Biochemist: The target is dethiobiotin synthetase from Cyanobacteriota: MDYKTACEFAIAQGLPTGENPDAFLLRLQAGEPPVPGQVTSLLLALSIIAEQSQEQQLLERHLVCALHRLAMESRQAFVQHKQSGLIWPPLLDQDLTRIAIAVGKIFAPQQAIALRPGQ

The starting nanobody, numbered sequentially along its chain, is: EVQLVESGGRLVRTGGSLRLSCAASGFTGLFIVIGWFRQAPGKEREVVAAIDVQYGETWHADSVKGRFTISRDNAKNTVYLQMNSLKPEDTAVYYCAALSIDLGRRTSDLYWGQGTQVTVSS

The two are predicted to dock like this:
Amino acid sequence: MDYKTACEFAIAQGLPTGENPDAFLLRLQAGEPPVPGQVTSLLLALSIIAEQSQEQQLLERHLVCALHRLAMESRQAFVQHKQSGLIWPPLLDQDLTRIAIAVGKIFAPQQAIALRPGQ
Amino acid sequence: EVQLVESGGRLVRTGGSLRLSCAASGFTGLFIVIGWFRQAPGKEREVVAAIDVQYGETWHADSVKGRFTISRDNAKNTVYLQMNSLKPEDTAVYYCAALSIDLGRRTSDLYWGQGTQVTVSS
């Protein structure tokens, strides 16, 4: 998965076109758990985006929208269904926090990223 | 400190099989995902397979589904990629990568191995 493919994957999961009912955000909004391996693939994609966007000053608008939705709207869906009595998989709460941390690293200022060794 | 070491890459014929290994050392935290990537000459690096360390859930790219299997040996802290029915298109440098996301420190780190060459001849 290169940068372009990682971005397309994140967009498909967070900004679905309606023809993919298994998109991560749509499943959580429907009260359904992620598809097996979906969180794994999403976390890897977000990490590749973070690693390869360090020197970029601009992010594509659809990517920014998808990242916002993956970090914020997925958590909102989780909370709303849990408050209505839905039982989620035990680790989904932690996975949503991991997704938010990974998105935050993509948005981190270049100066903060430049303090890391080897980059 | 953190080291990922791949091994097992070699020349094999079309239709052959090969098993790659990735050994991790120098890490005291938790890897949440370990994956195999590959990069063929003149192409972008792509993820081939990944495994969730806590639940053992796996993911495989469509191009290798049914032929490659990722697995983990918890006792040896080693991740494997079993590669069957190899094709010339599978020729690439294969990299192990491991993701750690620390919930308390709120940090995300992706670690890479140095790569192992797999060559599939006709």
């Amino acid at each position: 998965m290169d940068y372009k493919t990682a971005c397309e994957f994140a967009i498909a999961q967070g900004l679905p076109t309606g023809e993919n009912p298994d998109a991560f955000l749509l499943r959580l909004q429907a009260g359904e758990p992620p598809v097996p391996g979906q969180v794994t693939s999403l976390l890897l994609a977000l990490s590749i985006i973070a690693e390869q966007s360090q020197e970029q000053q601009l992010l594509e608008r659809h990517l920014v929208c998808a990242l916002h939705r993956l970090a914020m709207e997925s958590r909102q869906a989780f909370v709303q269904h849990k408050q209505s009595g839905l039982i989620w998989p035990p680790l989904l709460d932690q996975d949503l926090t991991r997704i938010a941390i990974a998105v935050g690293k993509i948005f981190a200022p270049q100066q903060a990223i430049a303090l890391r060794p080897g980059q | 400190e953190v080291q990922l070491v791949e091994s097992g890459g070699r020349l094999v014929r079309t239709g052959g099989s090969l098993r790659l290994s990735c050994a991790a050392s120098g890490f005291t935290g938790l890897f949440i995902v370990i994956g195999w990537f590959r990069q063929a000459p003149g192409k972008e690096r792509e993820v081939v397979a990944a495994i969730d360390v806590q639940y053992g859930e796996t993911w495989h790219a469509d191009s290798v589904k049914g032929r490659f299997t990722i697995s983990r040996d918890n006792a040896k802290n080693t991740v494997y990629l079993q590669m069957n029915s190899l094709k010339p298109e599978d020729t690439a440098v294969y990299y192990c990568a491991a993701l750690s996301i620390d919930l308390g420190r709120r940090t995300s780190d992706l670690y890479w191995g140095q790569g192992t060459q797999v060559t599939v001849s006709s």

Structural biologist: All the structures and binding changes here are computed predictions, not measurements.

Biochemist: What does tyrosine in place of the nanobody's Leu110 do?

Structural biologist: The predicted effect is strongly negative. This CDR3 leucine only grazes the target's Leu44, Ser47 and Glu51. With tyrosine, the model cannot place the nanobody reliably, so a poor fit for the ring is only a guess.

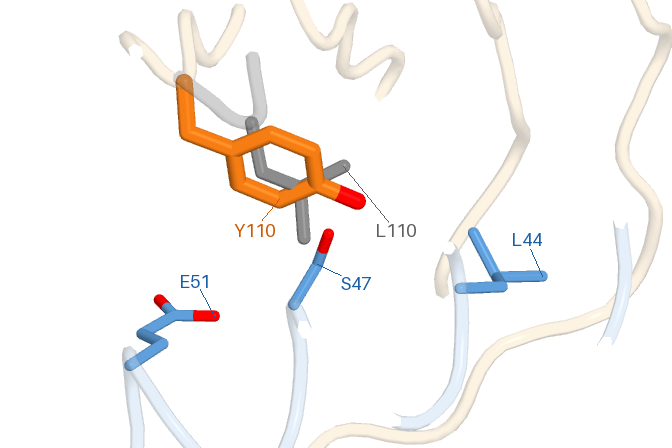
Tyrosine (orange) in place of Leu110 (gray), with target Leu44, Ser47 and Glu51 in blue. These views use one predicted model apiece and draw its polar contacts as dashes; a bond that most other predictions lack is treated as absent in the text.

Biochemist: And leucine in place of the nanobody's Ile101?

Structural biologist: That variant is less likely to bind, by the model. Either side chain in CDR3 rests against the target's Arg98 and Ile101, but nearby binder Leu103 loses target Thr97. Isoleucine's branching may seat the loop better.

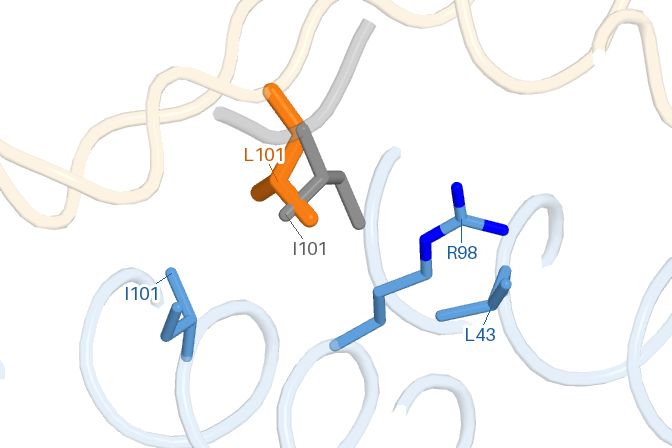
Leucine in place of Ile101, with target Leu43, Arg98 and Ile101.

Biochemist: Glycine in place of Ser108?

Structural biologist: The predicted effect is negative. This CDR3 position keeps its backbone hydrogen bond to target Lys105, so the contacts offer no explanation. Glycine may loosen the loop.

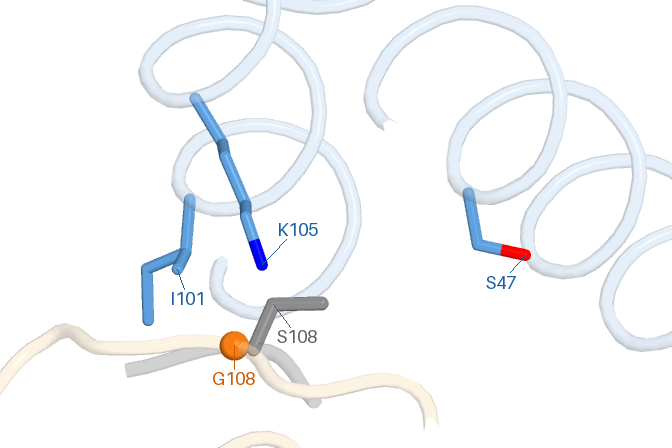
Glycine in place of Ser108, with target Ser47, Ile101 and Lys105.

Biochemist: What about phenylalanine in place of Thr107?

Structural biologist: The predicted effect is neutral, and the starting design remains the current lead. Both residues merely brush target Ile101 from CDR3, so the ring adds little.

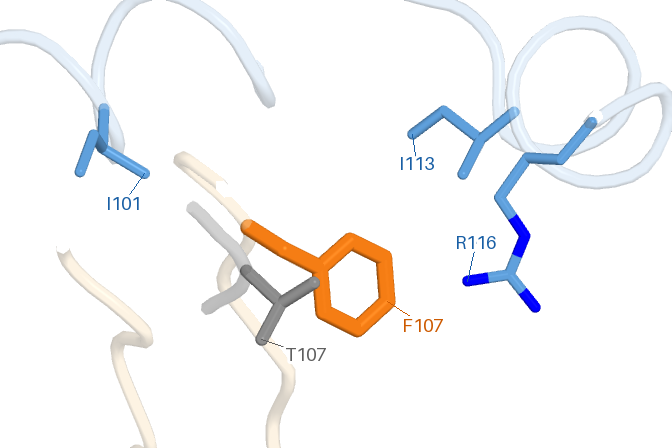
Phenylalanine in place of Thr107, with target Ile101, Ile113 and Arg116.

Biochemist: Glutamine in place of Tyr55?

Structural biologist: This variant is more likely to bind, by the model, and becomes the current lead. The CDR2 position still touches target Leu91. Elsewhere, binder Phe31 takes over from Ile32 against target Arg98, and binder Phe31 and Ile101 both reach target Leu43, so the benefit may be indirect.

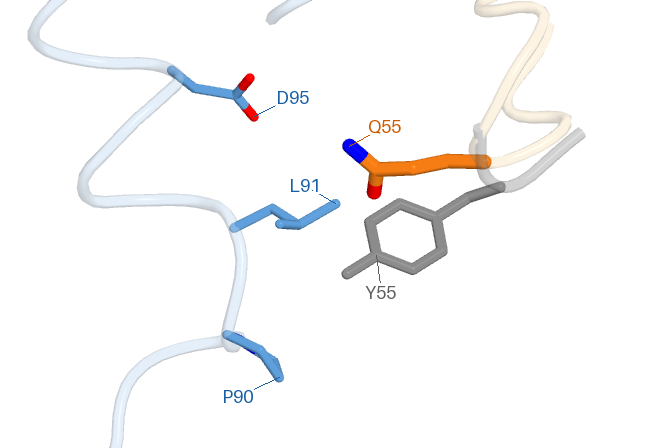
Glutamine in place of Tyr55, with target Pro90, Leu91 and Asp95.

Biochemist: How does tryptophan in place of Leu110 fare?

Structural biologist: Its predicted effect is negative. Leucine lies against target Ser47, while tryptophan also reaches Leu44 and Glu51 and hydrogen-bonds to the Ser47 backbone. However, binder Phe31 loses target Leu43 and Arg98, suggesting that bulk here disturbs packing elsewhere.

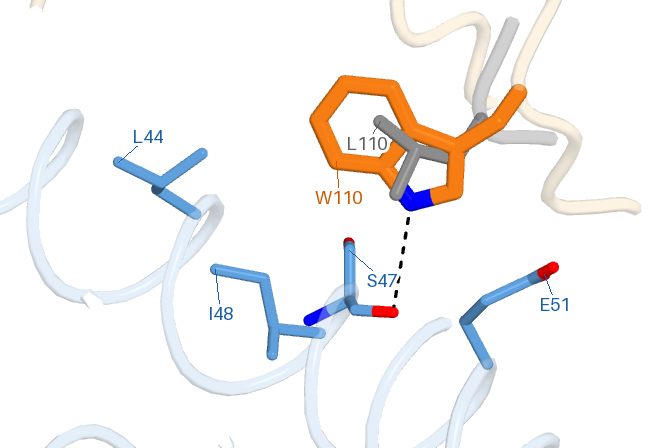
Tryptophan in place of Leu110, with target Leu44, Ser47 and Glu51.

Biochemist: Tryptophan in place of Ser108?

Structural biologist: By the model, binding is far less likely. Serine's backbone bonds to target Lys105, whereas the variant has no dependable arrangement on the target. There is probably too little room beside that helix.

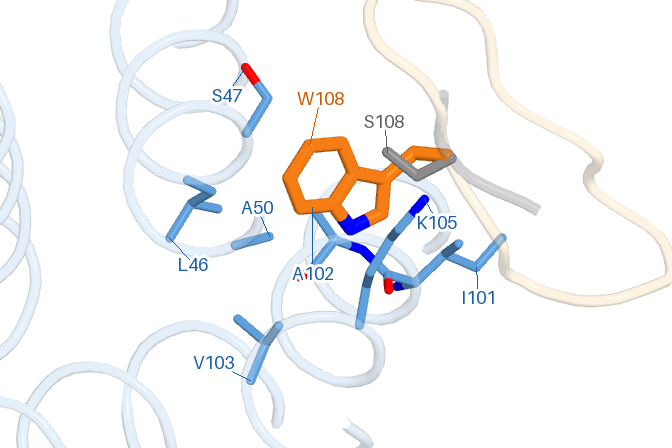
Tryptophan in place of Ser108, overlaid on the current lead's pose, with target Ser47, Ile101 and Lys105.

Biochemist: Threonine in place of Asp52?

Structural biologist: The predicted effect is strongly negative. This CDR2 aspartate only skims target Thr40, and threonine makes no lasting contact. The nanobody shifts, its Phe31 leaves target Leu43 and Arg98, and its Val47 loses a backbone bond to target Met1. Aspartate may help set the orientation.

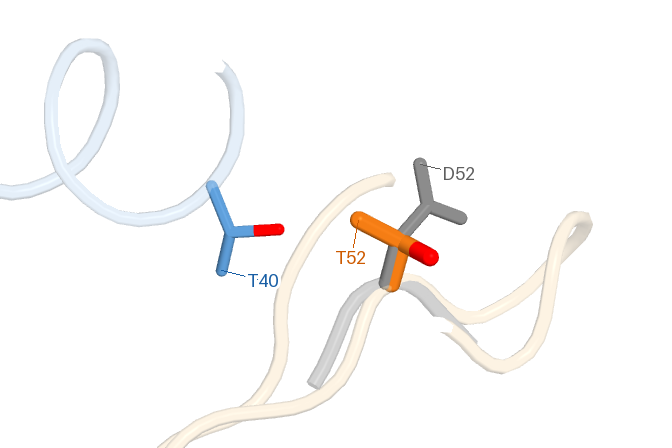
Threonine in place of Asp52, with target Thr40.

Biochemist: What happens with leucine in place of Arg106?

Structural biologist: The model makes it less likely to bind. Both CDR3 residues lean on target Ile101, but binder Phe31 and Ile101 lose target Leu43, and Phe31 also loses target Arg98. The cost seems to arise away from the swap.

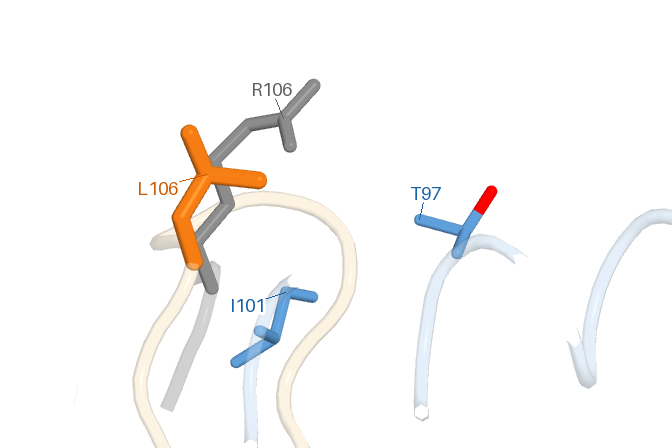
Leucine in place of Arg106, with target Thr97 and Ile101.

Biochemist: Asparagine in place of Phe31?

Structural biologist: The predicted effect is positive, and this is now the current lead. In CDR1, packing against target Leu43 and Arg98 gives way to a hydrogen bond with Arg98. Binder Asp52 also gains a salt bridge to that arginine, despite nearing the target's negative Asp95. Polar partners may suit Arg98 better than a ring does.

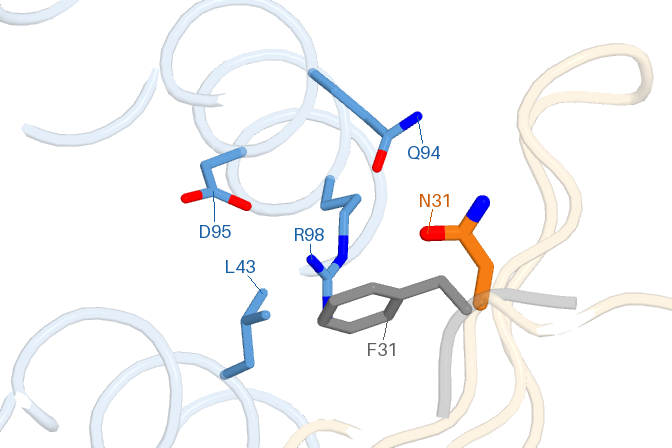
Asparagine in place of Phe31, with target Leu43, Asp95 and Arg98.

Biochemist: Valine in place of Ile32?

Structural biologist: It is about as likely to bind, by the model, so isoleucine stays. Neither CDR1 residue touches the target consistently, which may explain the tolerance.

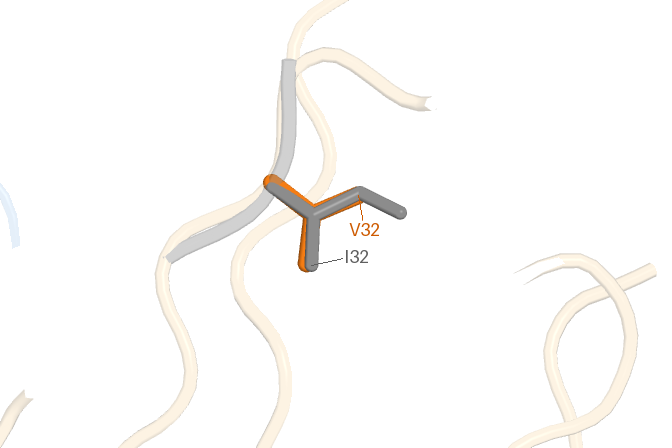
Valine in place of Ile32, with no target residue near enough to show.

Biochemist: And serine in place of Ile51?

Structural biologist: Here the predicted effect is negative. Both CDR2 residues hardly reach target Thr40, though binder Trp112 loses target Ile48. The neutral Ile32 swap loses that contact too, so it explains little. Isoleucine may instead support the nanobody's own fold.

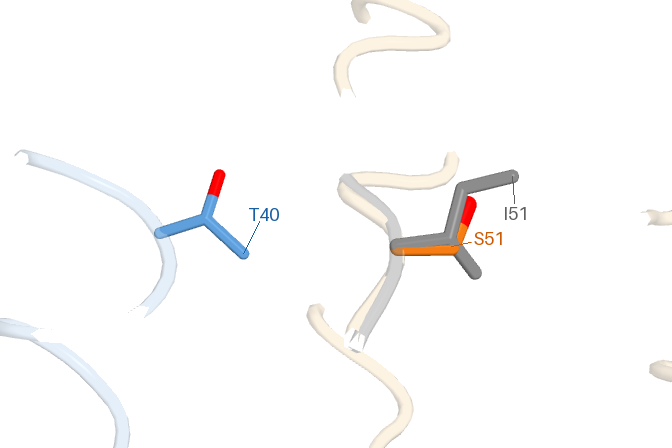
Serine in place of Ile51, with target Thr40.

Biochemist: What about threonine in place of Asp52, now alongside Asn31?

Structural biologist: That variant is far less likely to bind, by the model. Uncharged threonine gives up the salt bridge to target Arg98 and just grazes Thr40. Binder Gln55 also loses its hydrogen bond to target Asp95. Since this swap is also costly without the bridge, aspartate's shape probably matters as well as its charge.

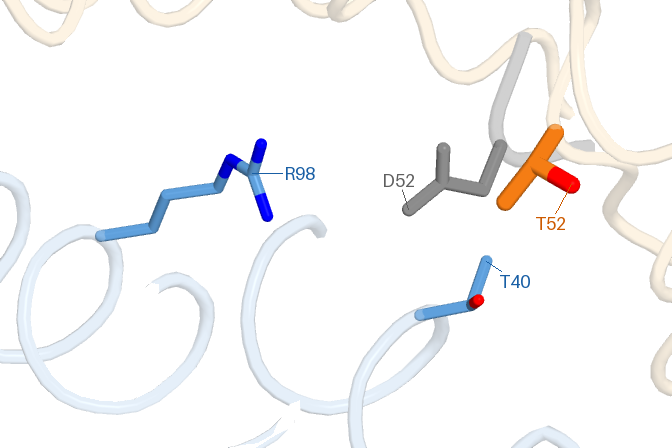
Threonine in place of Asp52, with target Thr40 and Arg98.

Biochemist: Tyrosine in place of Gln55?

Structural biologist: The predicted effect is negligible, and glutamine stays. Tyrosine keeps the contact with target Leu91 and hydrogen-bonds to Gln94 instead of Asp95. Glutamine's earlier advantage apparently depends on its surroundings, perhaps on binder residue 31.

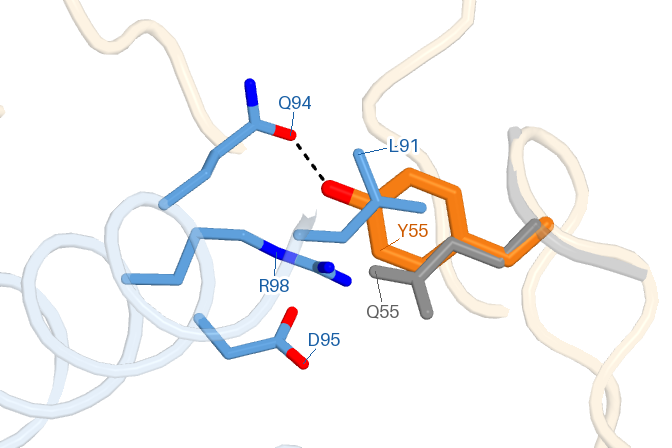
Tyrosine in place of Gln55, with target Leu91, Gln94 and Asp95.

Biochemist: Arginine in place of Gln55?

Structural biologist: Binding becomes less likely, by the model. Arginine still touches target Leu91 and turns the hydrogen bond with Asp95 into a salt bridge, but it brings positive charge close to target Arg98. That repulsion may outweigh the gain.

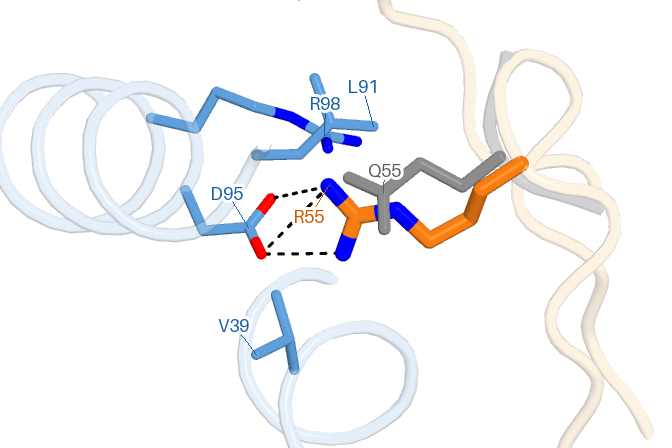
Arginine in place of Gln55, with target Leu91, Asp95 and Arg98.

Biochemist: Aspartate in place of Glu57?

Structural biologist: The predicted effect is positive, making this the current lead. Both CDR2 acids hydrogen-bond to target Thr40 and the Gly37 backbone, and aspartate drops the packing against Gly37. No new contact explains the gain, though a shorter chain may sacrifice less freedom to make the same bonds.

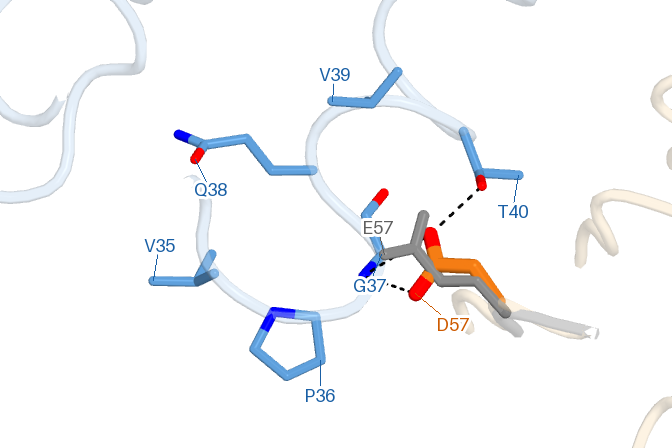
Aspartate in place of Glu57, with target Gly37 and Thr40.

Biochemist: Phenylalanine in place of Leu99?

Structural biologist: This swap has a strongly negative predicted effect. The CDR3 leucine nestles against target Leu43 and Ser47, while the ring meets Leu44, Ser47 and Ile48. The nanobody moves, separating its Phe37 from target Leu44 and breaking its Arg45 backbone bond to target Met1. Despite some new contacts, the ring seems too large for leucine's spot.

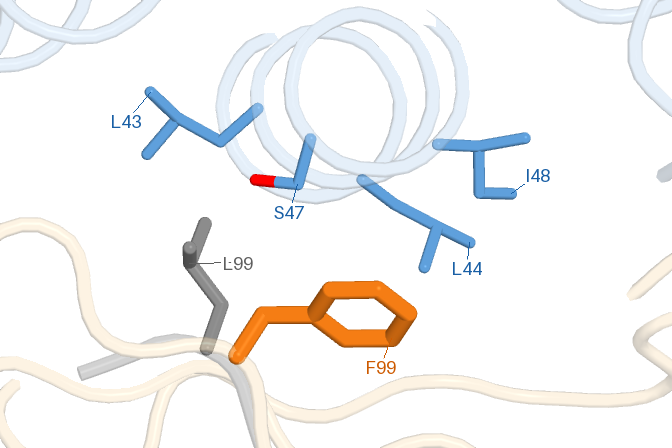
Phenylalanine in place of Leu99, with target Leu43, Leu44, Ser47 and Ile48.

Biochemist: Which design comes out best overall?

Structural biologist: The one carrying Asn31, Gln55 and Asp57, which the model makes far more likely to bind than the start: EVQLVESGGRLVRTGGSLRLSCAASGFTGLNIVIGWFRQAPGKEREVVAAIDVQQGDTWHADSVKGRFTISRDNAKNTVYLQMNSLKPEDTAVYYCAALSIDLGRRTSDLYWGQGTQVTVSS

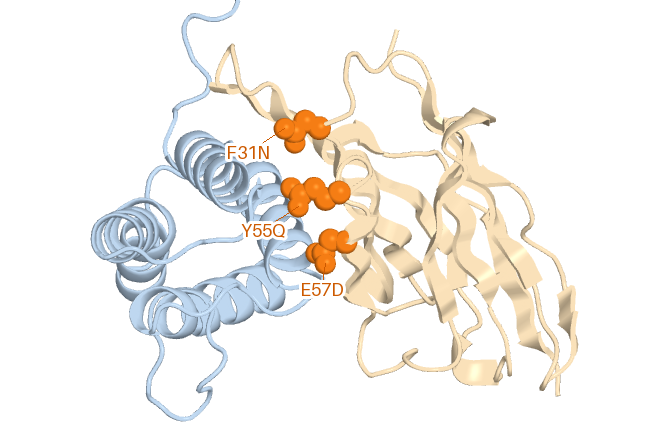
The whole final complex, with the target pale blue, the nanobody pale orange and the changed side chains as orange spheres.

Biochemist: So what does this target want from a binder?

Structural biologist: The predictions favor aliphatic CDR3 side chains against its helices: binder Leu99 and Ile101 at target Leu43, Leu103 at target Gln94 and Thr97, and Leu110 at target Ser47 and Glu51. Framework Phe37 and Trp112 cover target Ile48, and binder Asp109 pairs with target Lys105, though no variant tests those three or Leu103.

They also favor short polar partners: binder Asn31 and Asp52 for target Arg98, and binder Asp57 for target Gly37 and Thr40. With Asn31 present, binder position 55 accepts glutamine or tyrosine, while Ile51, Arg106 and Ser108 are best kept. The predictions argue against bulky rings at binder positions 99, 108 and 110, glycine at 108, threonine at 52, and a positive charge at 55, beside the target's Arg98.